Mutations at the interface of a minibinder designed against a Bacteroidota AhpC/TSA domain protein

The surface covered by the binder was built around one helix of the target, with a nearby loop on one side and a later helical segment on the other. It mixed nonpolar side chains with charged groups and exposed backbone. The target was an alkyl hydroperoxide reductase subunit C/thiol specific antioxidant domain-containing protein from Bacteroidota, and the binder was a helical miniprotein of 92 residues. All structures and binding outcomes described here were computed, and none was measured.

Target sequence: MNTLIQHIPVIDLDREPVDLISAYRNKILLIIIYNNDCLGCTGRAIPLAYEFQQTFPSIQVIGIHADFKNREGNKDTIKAVFTSGEVPFPIYIDQHHKVFDQFNAEGTPQWLLISEQGELFRSIFGSQDNAQNRLHYALESLVHGDDTN

Starting binder sequence: MSADEVIAKLQGAVGKLVLFYIFMKYMKGEYESMDEAAEAYVEILEEQERKGELDVSDEDLEELKEEFEEADTPWGEFVARVAELYLERRRQ

Modelled complex:
């Protein structure tokens, strides 16, 4: 049985509180917990998340910038790394890495795949080939509703 | 140097994700081919190199190409193609 996620409390780029579970009810969520100073995040995971958004138009891709001591993000710094000045998908802020801790993240990037029913289907660390393949397989399974694995 | 460190250097000192930006334009169909998109970015790299603002060795580029070819994703193919084209131009 997958764990039902009650809340994912973050703030948006205008610093207003948002619960991602309530805000994205009945959507398949692909969440990437990342940090702008994480090279594997900007060099692999962000582009991969964008690819999944294009490949699976029915899912909701969400970035969460996990704030660590001396590596905090805000609207300006989060948007500034993107050449157009606009985010490629919705990005929220995890103040004091609370969501990072809530999901026992191993580090950044950490991926959370949440079903339409709000159940944690997969939690995957990393951006290398193994993580990419596991994510793709899991997304196919949830989006098409077929036999998994 | 790790592939992630090489990508960071290729994207420049200002923290902009220019390589990703061109990739997004390619995925949206704004380039006629992956080669066209990769060439657009290699021109940026050549400008940075002429200014002395890029310190990436041929060995770093070869390793980046090899690692990202194995990723078997559009992003991996794009990064590998950029590295390959840049190496080809340096050798001319």
């Amino acid at each position: 049985m997958n764990t039902l996620i009650q809340h994912i409390p973050v703030i948006d780029l205008d610093r207003e509180p948002v619960d991602l579970i309530s805000a994205y009810r009945n959507k398949i969520l692909l969440i990437i917990i990342y940090n702008n100073d994480c090279l594997g995040c900007t060099g692999r995971a962000i582009p991969l998340a964008y690819e999944f958004q294009q490949t699976f138009p029915s899912i909701q891709v969400i970035g969460i910038h996990a704030d660590f001591k001396n590596r905090e993000g805000n609207k300006d710094t989060i948007k500034a790394v993107f050449t157009s000045g606009e985010v490629p998908f919705p990005i929220y802020i995890d103040q004091h890495h609370k969501v990072f801790d809530q999901f026992n993240a191993e580090g950044t990037p950490q991926w959370l795949l949440i079903s339409e029913q709000g159940e944690l289907f997969r939690s995957i660390f990393g951006s290398q080939d193994n993580a990419q393949n596991r994510l793709h397989y899991a997304l196919e399974s949830l989006v098409h509703g077929d036999d998994t694995n | 140097m790790s592939a992630d460190e090489v990508i960071a250097k290729l994207q420049g000192a200002v923290g902009k994700l220019v390589l990703f930006y061109i990739f997004m334009k390619y995925m949206k169909g704004e380039y006629e081919s992956m080669d066209e998109a990769a060439e657009a970015y290699v021109e940026i790299l050549e400008e940075q190199e002429r200014k002395g603002e890029l310190d990436v060795s041929d060995e770093d580029l070869e390793e980046l190409k090899e690692e990202f070819e194995e990723a078997d994703t559009p992003w991996g193919e794009f990064v590998a193609r950029v590295a390959e084209l840049y190496l080809e131009r340096r050798r001319q």

The target's central helix presented Leu39, Thr42, Gly43, Arg44, Ile46, Pro47, Tyr50, Glu51 and Gln54, and the adjacent stretch contributed Ala80 to Thr83 and Pro88. The binder met these with its first two helices, the loop between them, and parts of its fourth and fifth helices. In each round, mutations were made in the best design so far, termed the parent, and the variant was compared with it.

The first round changed glycine 15 to valine, leucine 17 to phenylalanine, glutamate 67 to glycine and alanine 71 to glycine. Leu17 had packed against the target's Thr42, Val81 and Phe82, with a backbone hydrogen bond to Val81, and Glu67 had formed a salt bridge with target Arg44. Ala71 only grazed target Asp129 and Gln132, and Gly15 had no lasting contact. The combination was predicted to impair binding and was discarded. Phe17 kept the packing but bonded through its backbone to target Thr83 instead, while Gly67 offered Arg44 only a backbone hydrogen bond. Losing the salt bridge and adding flexible glycines were plausible costs, although no single mutation could be blamed.

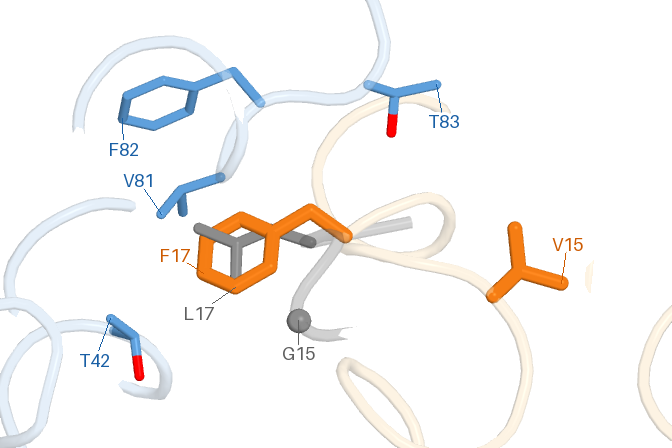
Leucine 17 to phenylalanine and glycine 15 to valine near target Thr42, Val81, Phe82 and Thr83, with old side chains in gray, new ones in orange and target residues in blue. Here and below, any dashes link polar atoms that lie close in one sampled model; the discussion ignores those that don't recur across predictions.

Round two changed methionine 27 to leucine, in the binder's second helix, where the methionine had rested on target Tyr50 and Gln54. Predicted affinity increased, and the variant became the parent. Leu27 packed against Tyr50 alone, so the gain did not come from a wider reach. Leucine is less flexible than methionine and may have settled against the aromatic ring at a smaller entropic cost.

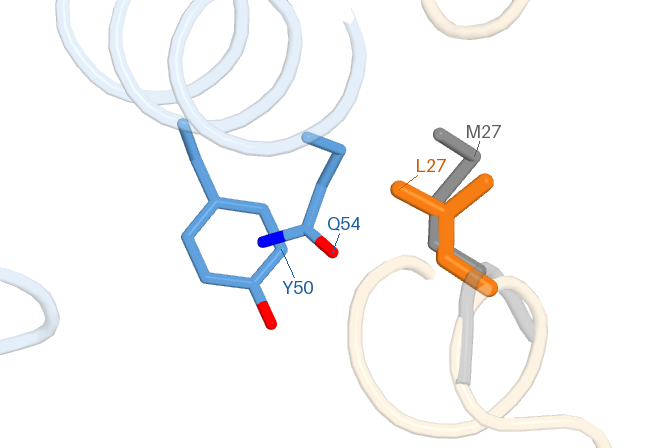
Methionine 27 to leucine, with target Tyr50 and Gln54.

In round three, leucine 17 was changed to glycine, at the loop position that contacted the target's Thr42, Val81 and Phe82. The variant scored below the parent in the prediction and was set aside. Backbone hydrogen bonds formed from binder Gly17 and Val18 to target Thr83, but the packing and the bond to Val81 were gone. The new polar contacts apparently could not replace a side chain covering this largely nonpolar patch.

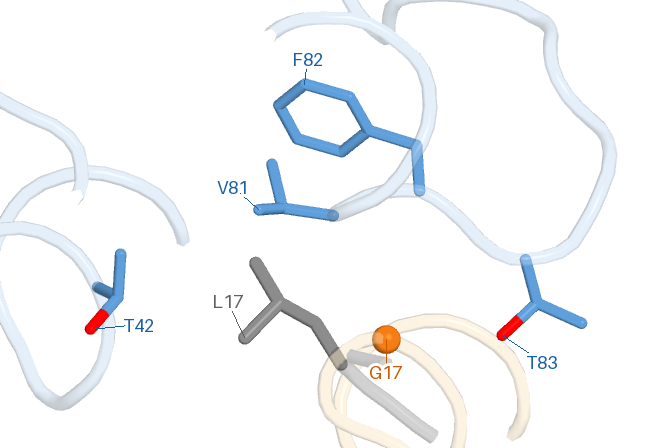
Leucine 17 to glycine, with target Thr42, Val81, Phe82 and Thr83.

Round four combined isoleucine 7 to leucine, lysine 28 to asparagine, aspartate 72 to proline and proline 74 to lysine. Ile7 had lain against target Gly43 and Pro74 against target Glu51, whereas Lys28 had only brushed target Tyr50 and Asp72 had no stable partner. The predicted effect was positive, and all four were carried forward. Leu7 stayed on Gly43, Asn28 hydrogen bonded to Tyr50 and Gln54, and Lys74 packed on Glu51 and bonded to it through the backbone. Pro72 gained packing against target Asp129, Gln132 and Asn133. Replacing an acid near Asp129 with a rigid, uncharged ring made chemical sense, but this round could not apportion the credit.

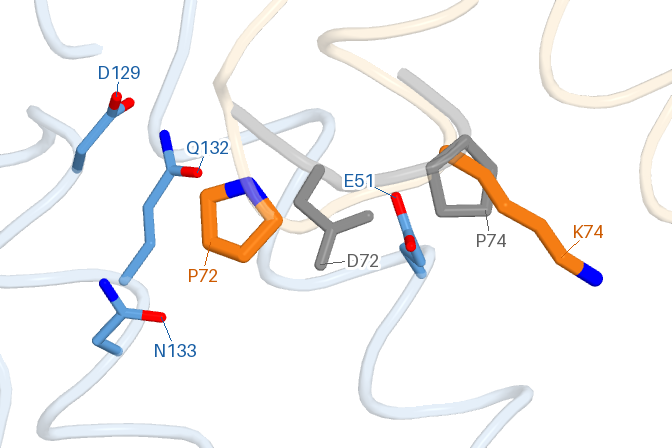
Aspartate 72 to proline and proline 74 to lysine, with target Glu51, Asp129, Gln132 and Asn133.

Round five changed tyrosine 21 to leucine, at a position in the second helix that leaned on target Thr83. The mutation was predicted to be very harmful and was not kept. Leu21 still touched Thr83, but binder Leu17 lost its backbone hydrogen bonds to the target loop, and binder Gln11 lost one to the backbone of target Thr42. The neighboring loop may have shifted, though the contacts at position 21 itself did not explain so large a decline.

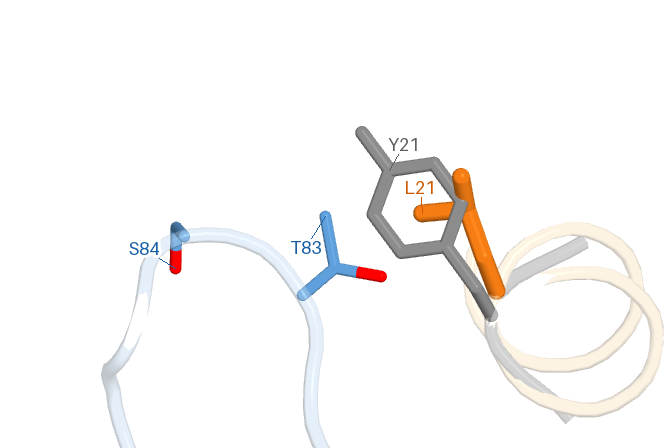
Tyrosine 21 to leucine, with target Thr83 and Ser84.

Round six introduced leucine 17 to tyrosine, phenylalanine 20 to glycine, proline 72 to valine and lysine 74 to isoleucine. Phe20 had sat among the target's Ile46, Pro47, Tyr50, Phe82 and Pro88. Leu17 had covered the Val81 patch, Pro72 the patch around Gln132, and Lys74 had met Glu51. Predicted affinity decreased sharply, and the parent stood. The variant could not be placed on the target with confidence, so its contacts were unknown. Removing the ring from a hydrophobic pocket was an obvious suspect, but the other mutations could also have contributed.

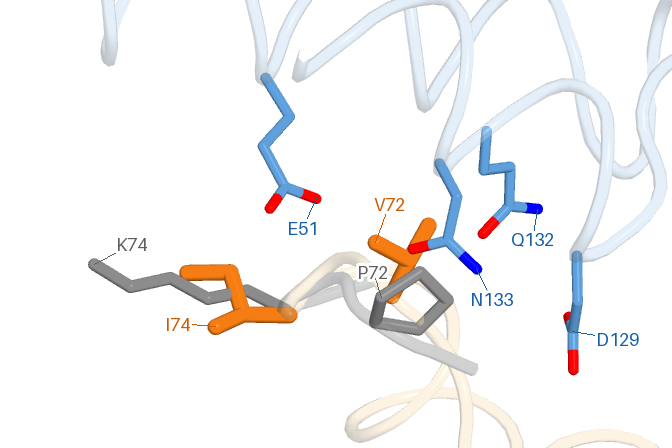
Proline 72 to valine and lysine 74 to isoleucine, laid onto the parent's pose, with target Glu51, Asp129, Gln132 and Asn133.

Round seven tested leucine 17 to phenylalanine by itself, replacing the side chain that lay on target Thr42, Val81 and Phe82. It was predicted to be harmless but no better, and leucine was retained. Phe17 covered the same residues and also reached target Ile46, while keeping a backbone bond to Thr83 but not to Val81. The patch seemed to accept either large hydrophobic residue, which suggested that the decline in round one owed more to the accompanying mutations.

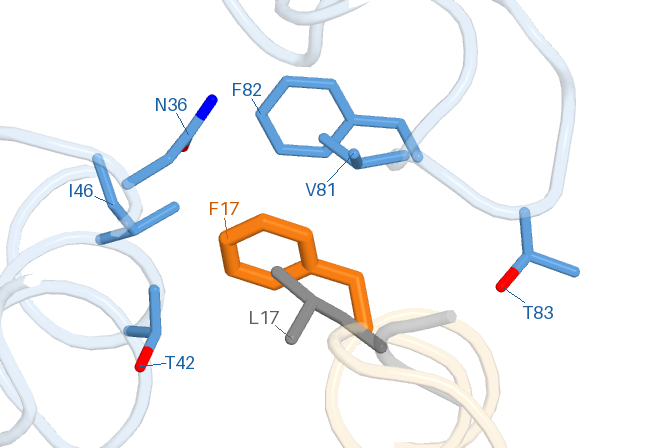
Leucine 17 to phenylalanine, with target Asn36, Thr42, Ile46, Val81, Phe82 and Thr83.

Round eight changed aspartate 4 to isoleucine, leucine 7 to alanine, valine 18 to tyrosine and phenylalanine 23 to histidine. Asp4 had formed a salt bridge with target Arg44, Leu7 and Phe23 had packed on target Gly43 and Glu51 respectively, and Val18 had skimmed target Thr83. The set was predicted to impair binding severely and was rejected. No reliable bound arrangement emerged. The first helix had given up both a charge partner for Arg44 and bulk over Gly43, either of which might have mattered.

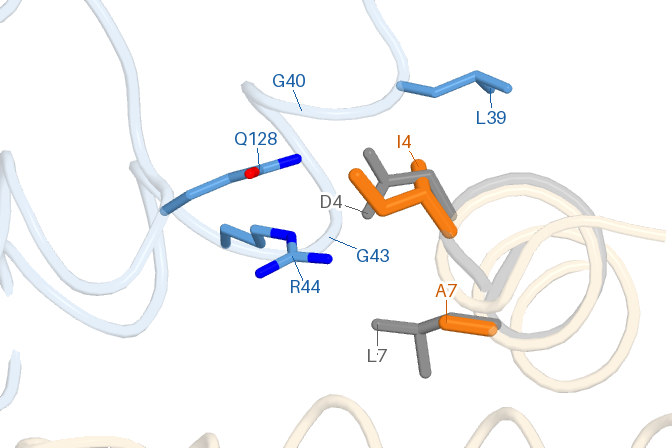
Aspartate 4 to isoleucine and leucine 7 to alanine, laid onto the parent's pose, with target Leu39, Gly40, Gly43, Arg44 and Gln128.

In round nine, the mutations were glutamine 11 to leucine, leucine 17 to valine, methionine 24 to arginine and leucine 27 to isoleucine. Gln11 had bonded to the backbone of target Thr42, Leu17 had occupied its usual patch, and Met24 and Leu27 had both packed on target Tyr50. The predicted effect was strongly negative, leaving the parent in place. The binding mode was again uncertain. A shorter residue at 17 and a charge beside Tyr50 could each have weakened the nonpolar packing, but their effects were not separable.

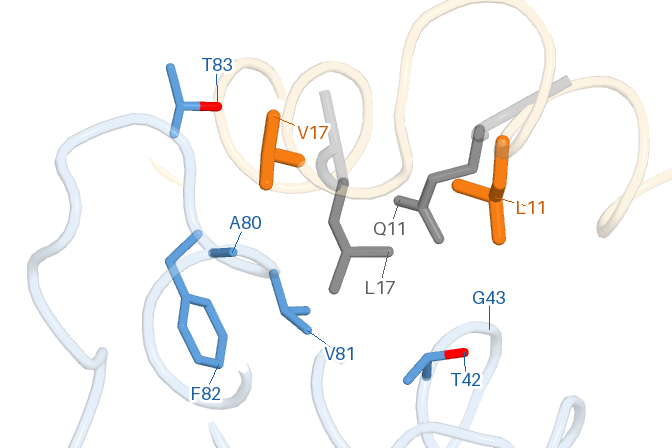
Leucine 17 to valine and glutamine 11 to leucine, with target Thr42, Gly43, Ala80, Val81, Phe82 and Thr83.

Round ten changed valine 18 to leucine, early in the second helix, where valine made only glancing contact with target Thr83. Predicted affinity was essentially unchanged, and the mutation was not adopted. Leu18 did pack on Thr83, while the binder's Gln11 and Leu27 lost contacts with target Thr42 and Gln54 respectively. Extra contact at this edge appeared to be worth little overall.

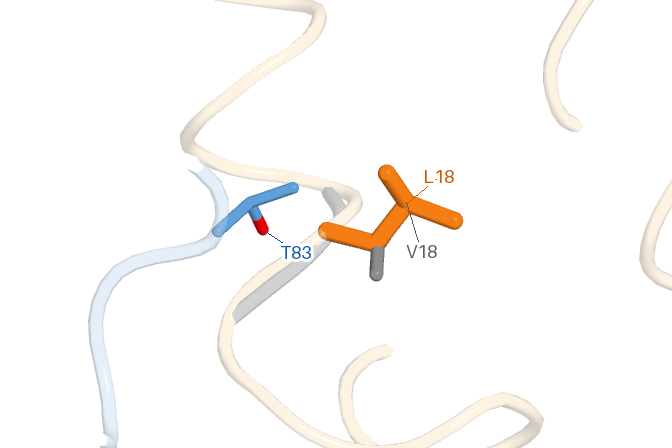
Valine 18 to leucine, with target Thr83.

Round eleven changed phenylalanine 20 to isoleucine, in the pocket lined by target Ile46, Pro47, Tyr50, Phe82 and Pro88. The modelled variant scored far below the parent and was dropped. Ile20 made only faint contact with target Thr42, Ile46, Pro47 and Val81, and no longer reached Tyr50, Phe82 or Pro88. Hydrophobicity alone therefore seemed insufficient, and the pocket probably needed the length and flat face of the ring.

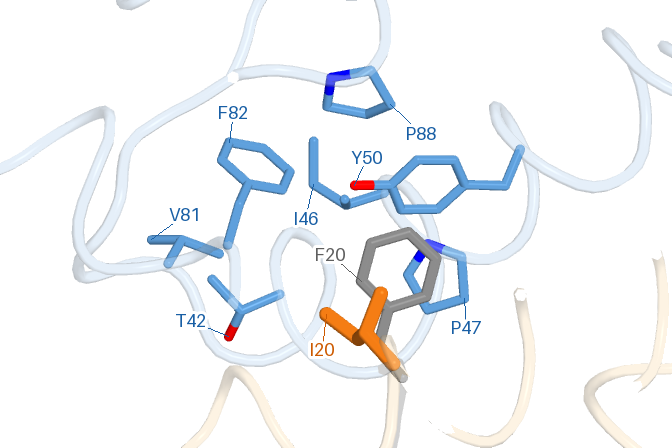
Phenylalanine 20 to isoleucine, with target Thr42, Ile46, Pro47, Tyr50, Val81, Phe82 and Pro88.

Round twelve changed aspartate 4 to lysine, at the first-helix position paired with target Arg44. Predicted affinity decreased greatly, so aspartate stayed. Lys4 found no steady partner, and the hydrogen bonds from binder Gln11, Lys16 and Leu17 to the backbone of target Thr42, Ala80 and Val81 disappeared. Reversing the charge removed an attraction and probably added repulsion from the arginine.

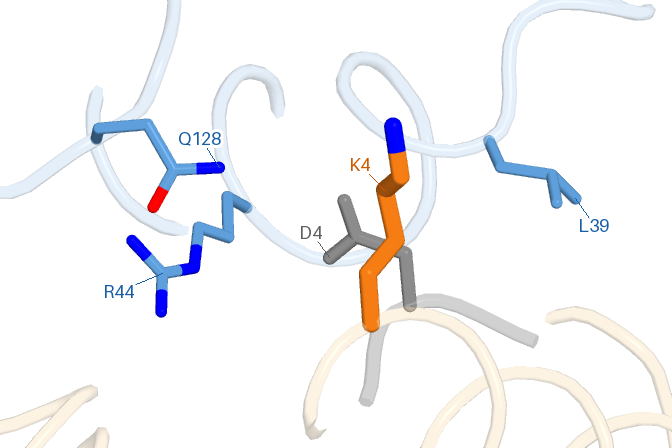
Aspartate 4 to lysine, with target Leu39, Arg44 and Gln128.

Round thirteen changed tyrosine 21 to glutamate, again replacing the ring that rested on target Thr83. This mutation was predicted to improve binding and gave a new parent. Glu21 packed on Thr83 without forming a new salt bridge or hydrogen bond, and binder Ala8 came against target Leu39, as it also had with Leu21. The contacts thus offered no clear explanation. Since tyrosine and glutamate both outperformed leucine, a polar tip may have suited the surroundings of target Thr83 and Ser84.

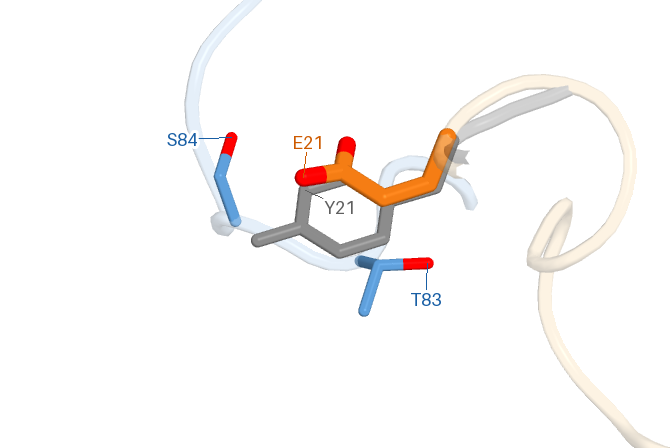
Tyrosine 21 to glutamate, with target Thr83 and Ser84.

Round fourteen combined phenylalanine 20 to tyrosine, glutamate 21 to aspartate, phenylalanine 23 to tyrosine and tryptophan 75 to phenylalanine. Phe20 had filled its pocket, while Glu21 and Phe23 had touched target Thr83 and Glu51 respectively. Trp75 had packed on target Gly43 and Pro47 and hydrogen bonded to the Gly43 backbone. Together these mutations were predicted to be highly harmful, and none was kept. No trustworthy pose was obtained. Although each was conservative, phenylalanine lacks the hydrogen bond donor of tryptophan, and a hydroxyl at 20 may have been hard to bury; neither idea was tested alone.

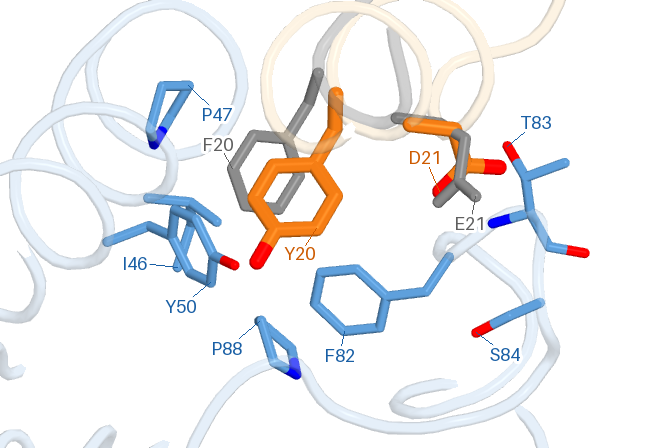
Phenylalanine 20 to tyrosine and glutamate 21 to aspartate, laid onto the parent's pose, with target Ile46, Pro47, Tyr50, Phe82, Thr83, Ser84 and Pro88.

In round fifteen, asparagine 28, which hydrogen bonded to target Tyr50, was changed to alanine. The predicted effect was neutral, and the parent was retained. Ala28 made no persistent contact, while binder Glu67 gained packing on target Arg44. The lost bond appeared dispensable, perhaps because water could satisfy the same groups, which made it an unlikely main source of the gain in round four.

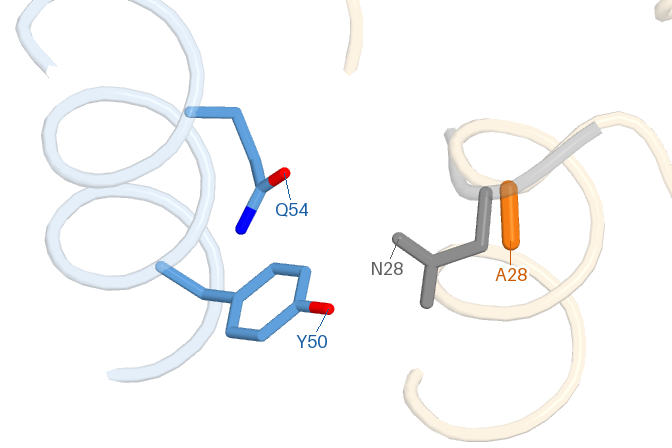
Asparagine 28 to alanine, with target Tyr50 and Gln54.

Round sixteen changed glutamate 5 to tryptophan, at a first-helix position that scarcely reached target Leu39. The variant scored about level with the parent in the prediction and was not taken further. Trp5 packed on Leu39, but the ring probably stayed too exposed at this margin to bring a net benefit.

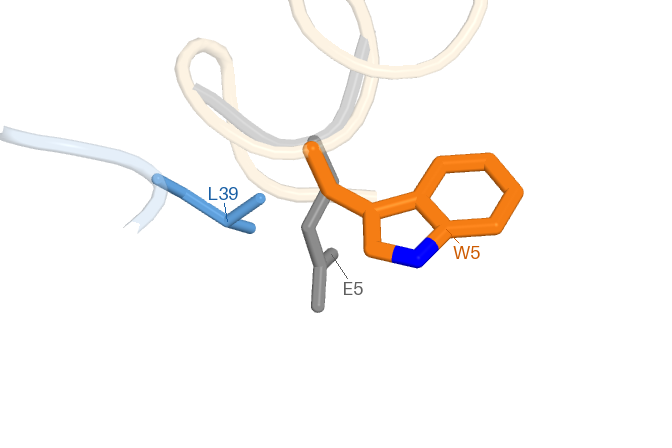
Glutamate 5 to tryptophan, with target Leu39.

Round seventeen changed proline 72 to serine, in the loop that lay against target Asp129, Gln132 and Asn133. The predicted effect was large and negative, and proline was kept. Ser72 hydrogen bonded to Asn133 but lost the packing, and the distant bonds from binder Lys16 and Leu17 to target Ala80 and Val81 also vanished. Proline probably supplied both a contact surface and loop rigidity, consistent with a substantial role in round four.

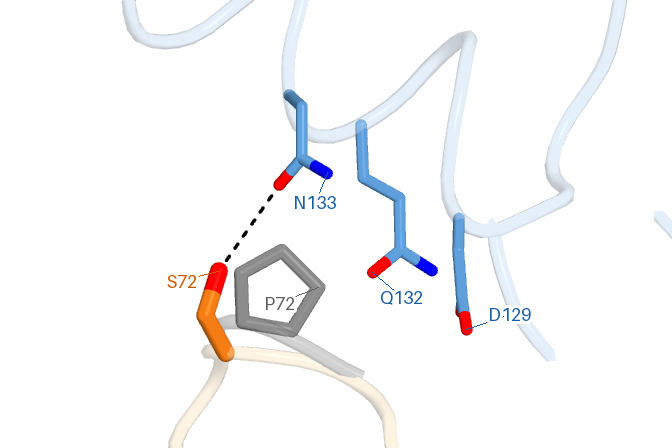
Proline 72 to serine, with target Asp129, Gln132 and Asn133.

The best design overall was the parent from round thirteen, which carried Leu7, Glu21, Leu27, Asn28, Pro72 and Lys74 in place of the starting residues. It scored far above the starting design in predicted binding, and its interface was modelled with confidence.

Final binder sequence: MSADEVLAKLQGAVGKLVLFEIFMKYLNGEYESMDEAAEAYVEILEEQERKGELDVSDEDLEELKEEFEEAPTKWGEFVARVAELYLERRRQ

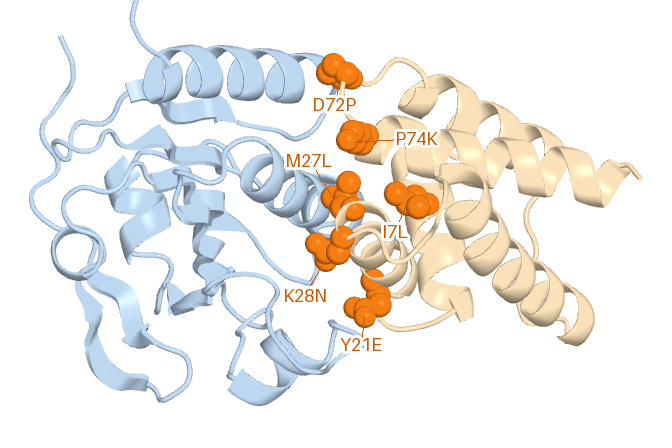
The whole final complex, with the target in pale blue, the binder in pale orange and side chains that differ from the start as orange spheres.

Taken together, the predictions favored phenylalanine at binder position 20, in the target pocket of Ile46, Pro47, Tyr50, Phe82 and Pro88, and leucine or phenylalanine at 17, over Thr42, Val81 and Phe82. They also favored aspartate at 4 opposite target Arg44, proline at 72 against target Asp129, Gln132 and Asn133, leucine at 27 on target Tyr50, and glutamate at 21 beside target Thr83. Binder Glu67 and Trp75 made well-matched contacts but were never varied alone, so their importance remained less certain. Added bulk at 5 or 18 and the hydrogen bond at 28 made little predicted difference. The changes to avoid, by the same predictions, were shrinking the side chains at 17 or 20, placing a positive charge at 4, putting leucine at 21, and trading the proline at 72 for a small, flexible polar residue.